Interface swaps in an antibody Fv designed against the EARP-interacting protein homolog

The target is the EARP-interacting protein homolog, whose residues appear without a prefix: MEDDAPVIYGLEFQARALTAQTAETDAIRFLVGTQSLKFDNQIHIIDFDDENNIINKNVLLHQAGEIWHIGASPADKAVLTTCYNKTSDSRVVSCAAVWRMPSDWETGSHESPDDTAHNPQILELLCHLDNSAHGNAACVLWEPMGDGKRVISLADNHALLWDLQESSTQAT

The starting Fv, numbered sequentially along its heavy (H:) and light (L:) chains, is: VH: EVQLQQSGPELVKPGASVKMSCKASGYTLNLYIIHWNKQSHGKSLEWIGYINPLLDEAGYNHKFKGKATLTVDKSSSTAYMDVRTLTSEDSAVYYCGRSYNDAIAYWGQGTTLTVSS VL: DVLMTQTPLSLPVSLGDQASISCRSSQTLQYRDGEYLLEWYLQKPGQSPKLLIYKLSNRASGVPDRFSGSGSGTDFTLKISRVEAEDLGVYYCFQNLHDPLTFGGGTKLEIK

The predicted pose of the binder on its target:
């Protein structure tokens, strides 16, 4: 291929959280979490169309805070985790949660969640991975090649193993 | 298009309470972080607080703690503000606003509150 | 509480003029990496406020490019390169970093 330049996807805000959505087998799909906004951060779903060398995107609102880590369920392509900084009463707390993507996210807008264009897509909170007794949440990893029922998280100097109830990790 | 429809004007006596509403309307029925602001006649805006329906959390300006209570009814896409123990100093226009990129991007038309003996 | 001081309180202009409105905060509004949580709103007579600028210099959707925001630290400026009749009203700066969130006192942009 004569084109040596990278394919570039630009974000309006800083991003530090990146993962592949491994449960998706029909597309080359990545998830990117934004920072730089106190509350109204975003998850960008990036599909790379290798045949046409183009990027397709969808955006989900993550109004819980700045995303430092994002993980994708190996069993359910609609389920993801974030570690994020939540601002409350002038304090910043590192939190972790499991989310479900809305069922119609792929048929929604391909534009920014700009208020002048289309209805933005909203995540559903499935559960918190409460780290308050153990420190600041750093990351959450899914059991590799698992059935989507177990995750491990890091909080300061602790590793926490979580068993997820079936309803909290399943999208319909 | 996103619209925030606030409840109509209120005329109330000192000592009473009032509950104002802010309803998202049109085909955009999702609720985001909602801010509430007060504007006394001829004066600047004063931030009251916010409510985050995603986290079921509210934060308040310390000047309004115990005075204002913010709630949301997700099933009706309506945010509420309850203001108690009214005095003439509470007479103002009250605005709700929906966040976008941490800013108050959409504003309701305002609810005029008049507290008069 | 963070005090937001706007100058001037009243700014008479002729249509087509450049206008410049100043806002000073009592504390830095820097969030991280040179990012400032400073917003500008316009309230036209009888109307609700409307967002113009967020995060110091980002124009909200539908806001003309004649509006620009700048500044650093505690000193911020809104500029209107060519004032039009629809730009008249009261401009407020707003800080979204320190609780409680606070507005400036307003600057009235009016015809000379």

All structures here are computed, and the changes in binding estimated from them have not been tested by experiment.

1. The first round swaps H:Leu54→Ser in CDR-H2, and predicted binding is reduced. Leucine rests against Gln63 and Trp99 of the target. Serine hydrogen-bonds to Gln63 and touches Ile122 but no longer reaches Trp99, suggesting that so short a side chain leaves this site underfilled. The starting design remains the current lead.

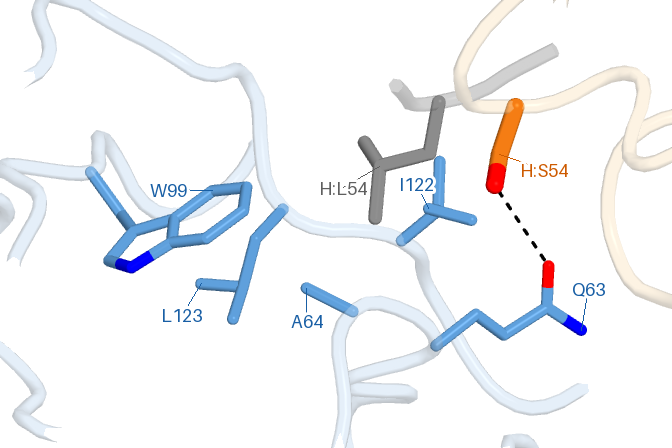
H:Leu54→Ser is shown with the old side chain in gray, the new one in orange, and target residues including Gln63, Trp99 and Ile122 in blue. In every panel, a dashed line is a polar contact in that particular model; the text follows the consensus of the predictions, so the two can differ.

2. Together, H:Asp102→Arg (CDR-H3), L:Asp33→Ala (CDR-L1) and L:Lys55→Phe (CDR-L2) are predicted to destabilize the complex severely. In the current lead, H:Asp102 hydrogen-bonds to the backbone of the Lys38–Asp40 loop, L:Lys55 lies against Phe13 and bonds to the Ser36 backbone, and L:Asp33 only grazes Gln14. The variant cannot be placed reliably. Losing the aspartate's backbone bonds is a plausible cause, though no swap is isolated.

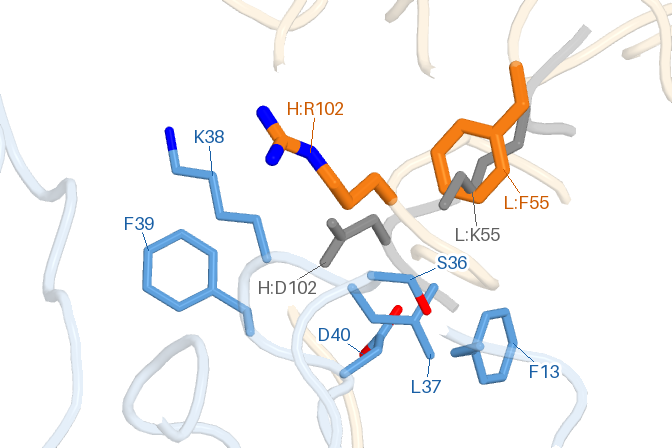
H:Asp102→Arg and L:Lys55→Phe are shown with Phe13 and the Ser36–Asp40 stretch.

3. With H:Ser99→Asn and H:Asn101→Lys in CDR-H3 and L:His98→Tyr in CDR-L3, predicted binding is essentially unchanged. H:Asn99 loses serine's hydrogen bond to Asp40. H:Lys101 gives up Leu37 but keeps Phe13 and its backbone bond to Asp40, and adds a salt bridge to Glu12. L:Tyr98 brushes Ser90, where histidine had no lasting contact. Gains and losses may cancel, and the swaps are not retained.

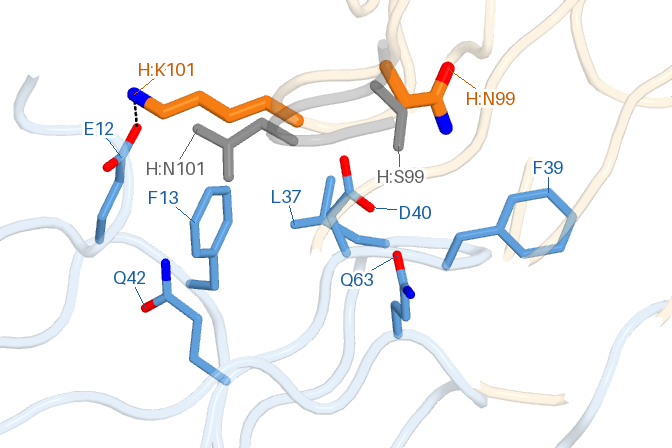
H:Asn101→Lys and H:Ser99→Asn are shown with Glu12, Phe13, Leu37 and Asp40.

4. H:Tyr100→Trp in CDR-H3 is predicted to stabilize the complex. Both residues make the same backbone hydrogen bond to Asp40. Elsewhere, L:Leu37 gains contact with Lys38, while H:Asn30 leaves Ile122 and H:Tyr32 leaves Gln63. These shifts do not clearly explain the gain, but the swap is made alone and so earns the credit. This variant becomes the current lead.

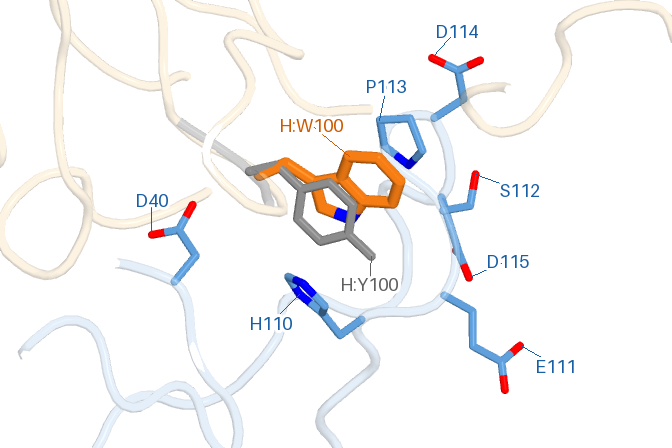
H:Tyr100→Trp is shown with Asp40 and the His110–Asp115 segment.

5. A variant carrying H:Leu54→Tyr in CDR-H2 with H:Asp102→Leu and H:Tyr106→Trp in CDR-H3 ranks far lower. It has no dependable binding geometry, so only the old contacts are known: H:Leu54 against Gln63 and Trp99, H:Asp102 on the Lys38–Asp40 backbone, and nothing persistent for H:Tyr106. A leucine side chain cannot accept hydrogen bonds as aspartate does, although the bulkier aromatics could also contribute.

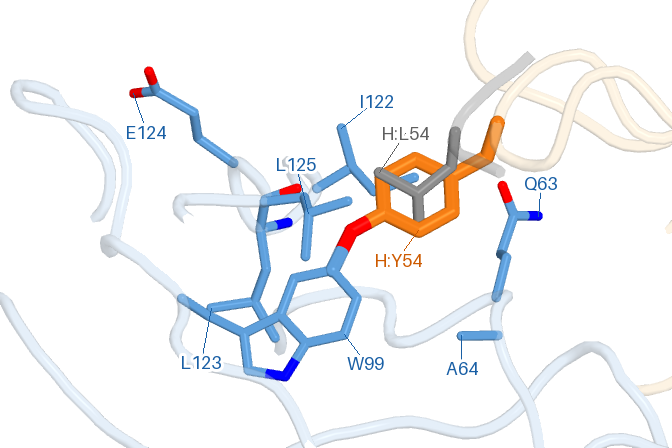
H:Leu54→Tyr is shown with Gln63, Trp99 and Ile122–Leu125.

6. Predicted binding is improved by H:Leu54→Gln in CDR-H2 combined with L:Leu97→Glu and L:Asp99→Glu in CDR-L3. Glutamine preserves leucine's contacts with Gln63 and Trp99, adds Ile122, and hydrogen-bonds to the backbones of Leu61, Gln63 and Leu123. It appears to supply both polarity and the reach that serine lacked. L:Glu97 makes a backbone bond to Lys38, which leucine scarcely touched, while L:Glu99 loses aspartate's bonds to Ser90 and approaches the like-charged Asp89. Their individual effects are unresolved, and all three swaps enter the current lead.

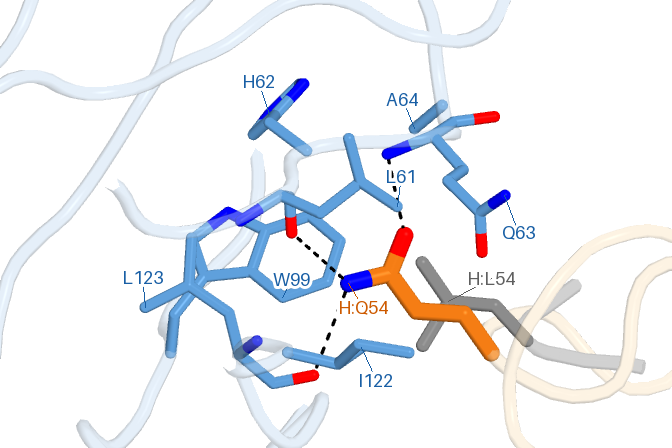
H:Leu54→Gln is shown with Leu61, Gln63, Trp99, Ile122 and Leu123.

7. The swap H:Arg98→His, at the base of CDR-H3, is predicted to destabilize the complex. Arginine hydrogen-bonds to Asn119 and the His118 backbone, whereas histidine, probably too short, holds no stable contact. H:Tyr32 also loses its hold on Asn119, Pro120 and Ile122. A new salt bridge between L:Glu97 and Lys38 does not make up the difference, and arginine stays.

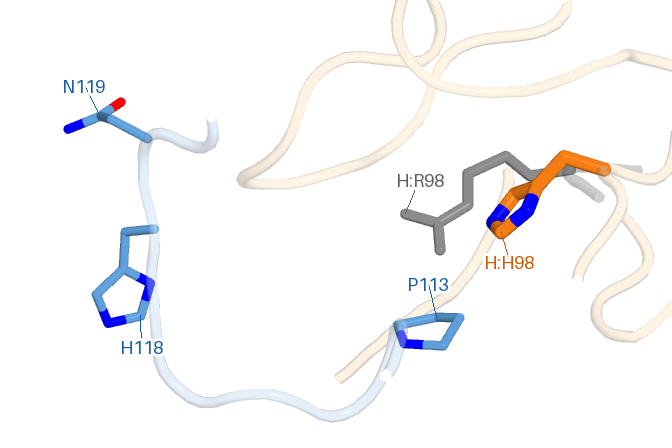
H:Arg98→His is shown with Pro113, His118 and Asn119.

8. When H:Asn52→Asp (CDR-H2) is paired with L:Arg32→Ser (CDR-L1), predicted binding is sharply reduced. The current lead uses H:Asn52 to bond to the Gln63 backbone and L:Arg32 to form a salt bridge with Glu66. No trustworthy model of the variant complex emerges. Aspartate lacks asparagine's donor group and serine cannot supply a positive charge, so either loss could matter.

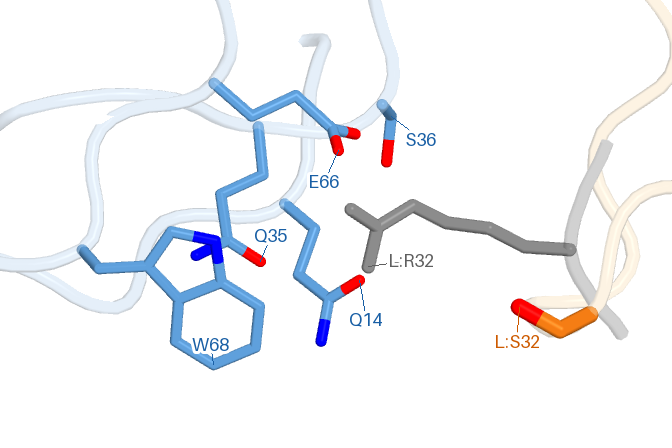
L:Arg32→Ser is shown with Ser36, Glu66 and Trp68, the variant being superimposed on the earlier design's pose.

9. This round combines H:Leu31→Lys in CDR-H1 with H:Asp102→Ile in CDR-H3, and the design ranks much lower. Where leucine simply rested on Ile122, lysine adds hydrogen bonds to Gln63, Pro120 and Gln121. Isoleucine, however, forfeits the bonds to the Lys38–Asp40 backbone and hardly meets Asp40. The Fv shifts, and H:Tyr32 separates from Asn119, Pro120 and Ile122. The recurring losses suggest that H:Asp102 anchors the interface despite the nearby charge of Asp40, although it is never swapped alone.

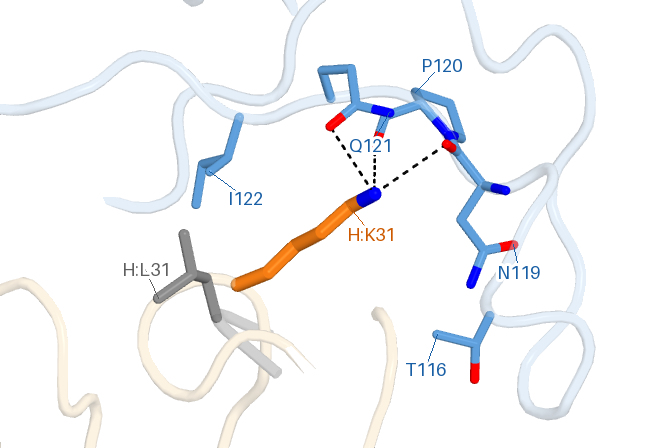
H:Leu31→Lys is shown with Asn119, Pro120, Gln121 and Ile122.

10. H:Asn52→His (CDR-H2) and L:Asn96→Tyr (CDR-L3) are jointly predicted to destabilize the complex. Histidine retains the bond to the Gln63 backbone and packs against that residue, while tyrosine retains the backbone bond to Lys38 and adds contact with Phe39. Yet H:Gln54 loses its packing on Gln63, H:Leu31 leaves Ile122, and L:Glu35 loses its bond to Ser36. The larger rings may unsettle surrounding contacts, and neither is kept.

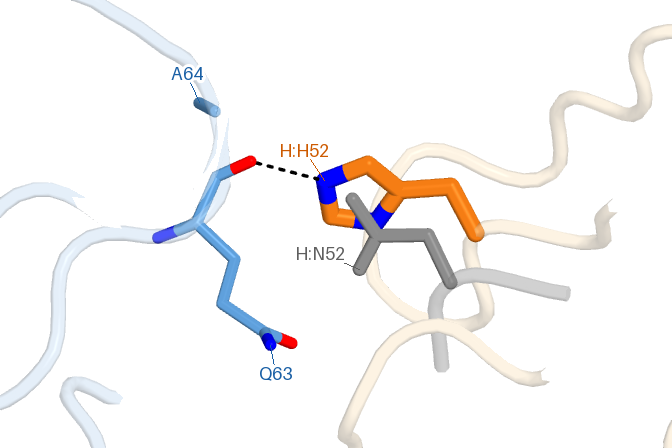
H:Asn52→His is shown with Gln63 and Ala64.

11. The design with H:Tyr27→Val in CDR-H1 and L:Glu35→Ser in CDR-L1 ranks higher. Valine, like tyrosine, only skims Asn119, and serine abandons glutamate's hydrogen bond and packing with Ser36. However, L:Asp33 takes over both interactions, and L:Arg32 gains a bond to Thr87. The benefit may therefore be indirect, through a better-seated CDR-L1, but cannot be assigned to either swap. Both pass into the current lead.

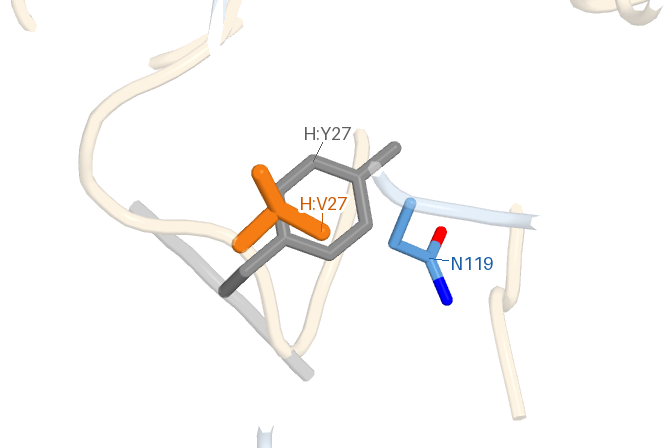
H:Tyr27→Val is shown with Asn119.

12. On its own, H:Ile33→Lys in CDR-H1 is predicted to destabilize the complex strongly. Isoleucine packs against Phe39 and Gln63 and bonds to Gln63 through its backbone. With lysine, the model finds no convincing placement for the Fv. A long, charged side chain probably suits this snug site beside an aromatic ring poorly, and isoleucine remains.

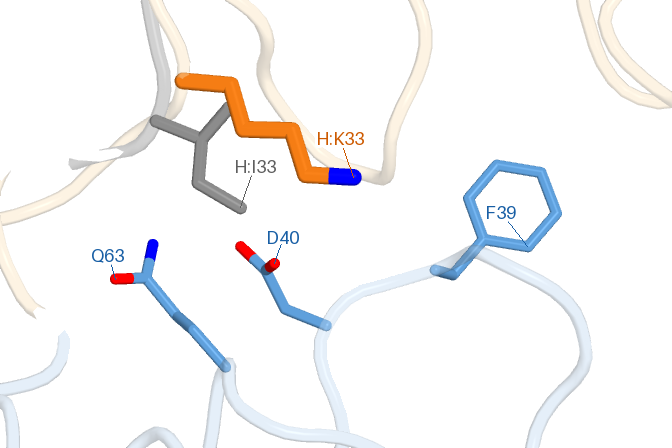
H:Ile33→Lys is shown with Phe39, Asp40 and Gln63.

13. H:Arg98→His is made in CDR-H3 of the updated lead, and predicted binding is reduced. As in round 7, the bonds to His118 and Asn119 disappear. H:Tyr32 also leaves Asn119, H:Tyr50 leaves Phe39, and H:Trp100 loses a bond it now makes to the Ala117 backbone. The agreement across two backgrounds suggests that arginine helps hold this part of the target against the heavy chain.

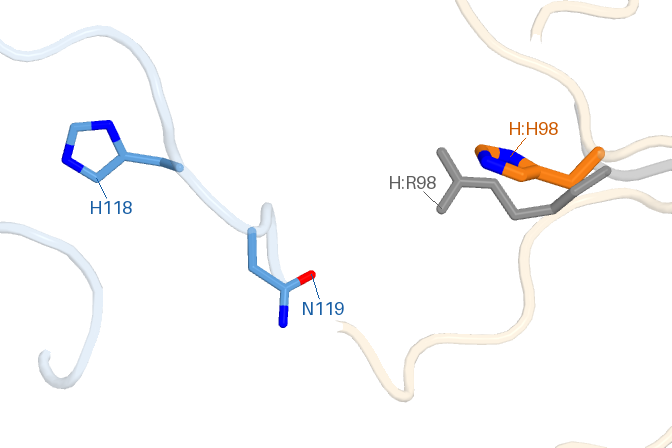
H:Arg98→His is shown with His118 and Asn119.

14. Swapping H:Trp100→Thr in CDR-H3 along with L:Arg32→Ile in CDR-L1 gives a design that ranks lower. Tryptophan bonds to the Ala117 backbone and lies against His118, whereas threonine merely grazes Asp40. Isoleucine loses arginine's salt bridge to Glu66, bond to Thr87 and close packing on Val92, keeping only faint contact with them. Either loss could explain the result, and the current lead stands.

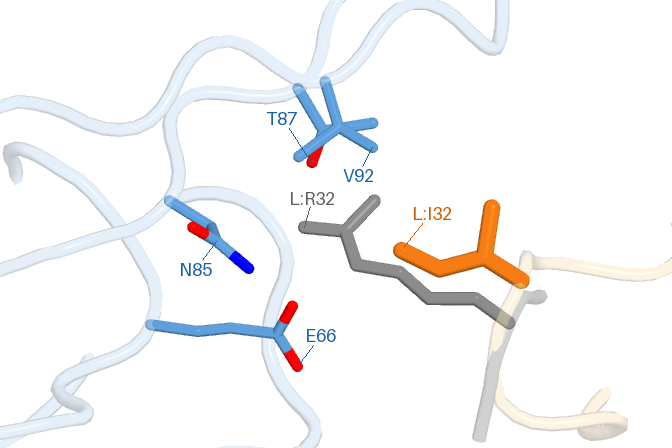
L:Arg32→Ile is shown with Glu66, Asn85, Thr87 and Val92.

15. H:Leu29→Arg in CDR-H1 leaves predicted binding about the same. Neither side chain engages the target consistently, so the added charge seems to find no partner. H:Trp100 loses its packing on His118 without an evident penalty. The swap is not carried forward.

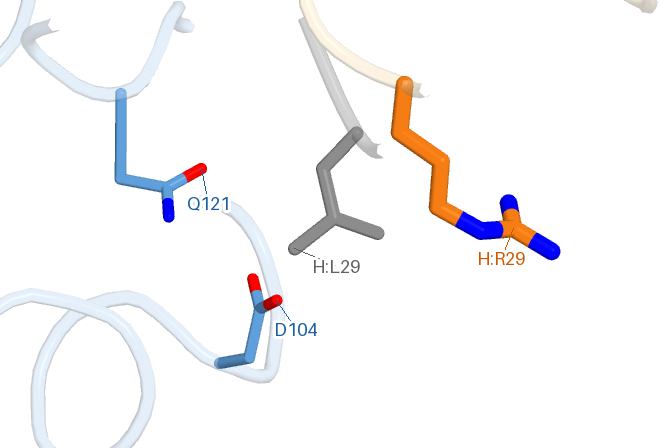
H:Leu29→Arg is shown with Asp104 and Gln121.

The best design is the one from round 11, which ranks far higher than the start and has a confidently predicted interface. It carries H:Tyr27→Val, H:Leu54→Gln, H:Tyr100→Trp, L:Glu35→Ser, L:Leu97→Glu and L:Asp99→Glu.

Its sequence is: VH: EVQLQQSGPELVKPGASVKMSCKASGVTLNLYIIHWNKQSHGKSLEWIGYINPQLDEAGYNHKFKGKATLTVDKSSSTAYMDVRTLTSEDSAVYYCGRSWNDAIAYWGQGTTLTVSS VL: DVLMTQTPLSLPVSLGDQASISCRSSQTLQYRDGSYLLEWYLQKPGQSPKLLIYKLSNRASGVPDRFSGSGSGTDFTLKISRVEAEDLGVYYCFQNEHEPLTFGGGTKLEIK

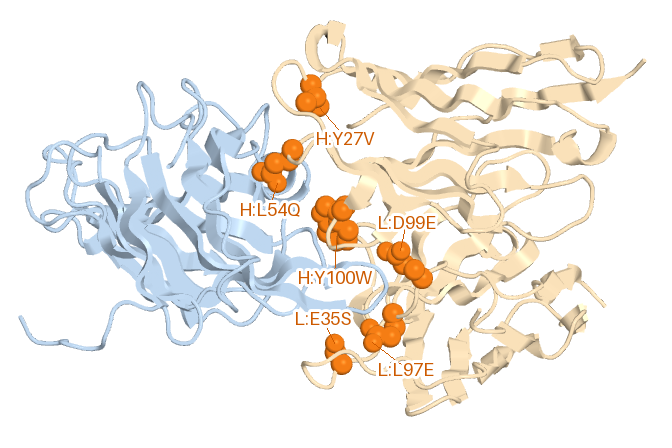
The final complex is shown with the target in pale blue, the binder in pale orange, and side chains that differ from the start as orange spheres.

The predictions favor a binder that grips this target's exposed backbone with well-placed polar groups and packs closely around them. Single swaps support a compact hydrophobic residue at H:Ile33 against Phe39, a long donor at H:Arg98 reaching His118 and Asn119, and a large aromatic at H:Trp100. Combined swaps, with less certainty, favor a short acceptor at H:Asp102 for the Lys38–Asp40 backbone, a small amide at H:Asn52 beside Gln63, a longer amide at H:Gln54 between Gln63 and Leu123, and a positive charge at L:Arg32 facing Glu66.

The swaps to avoid, by the same predictions, are lysine at H:Ile33, serine at heavy-chain position 54, histidine at H:Arg98 and, more tentatively, basic or hydrophobic replacements for H:Asp102. Contacts added elsewhere are not predicted to compensate when these central interactions are lost.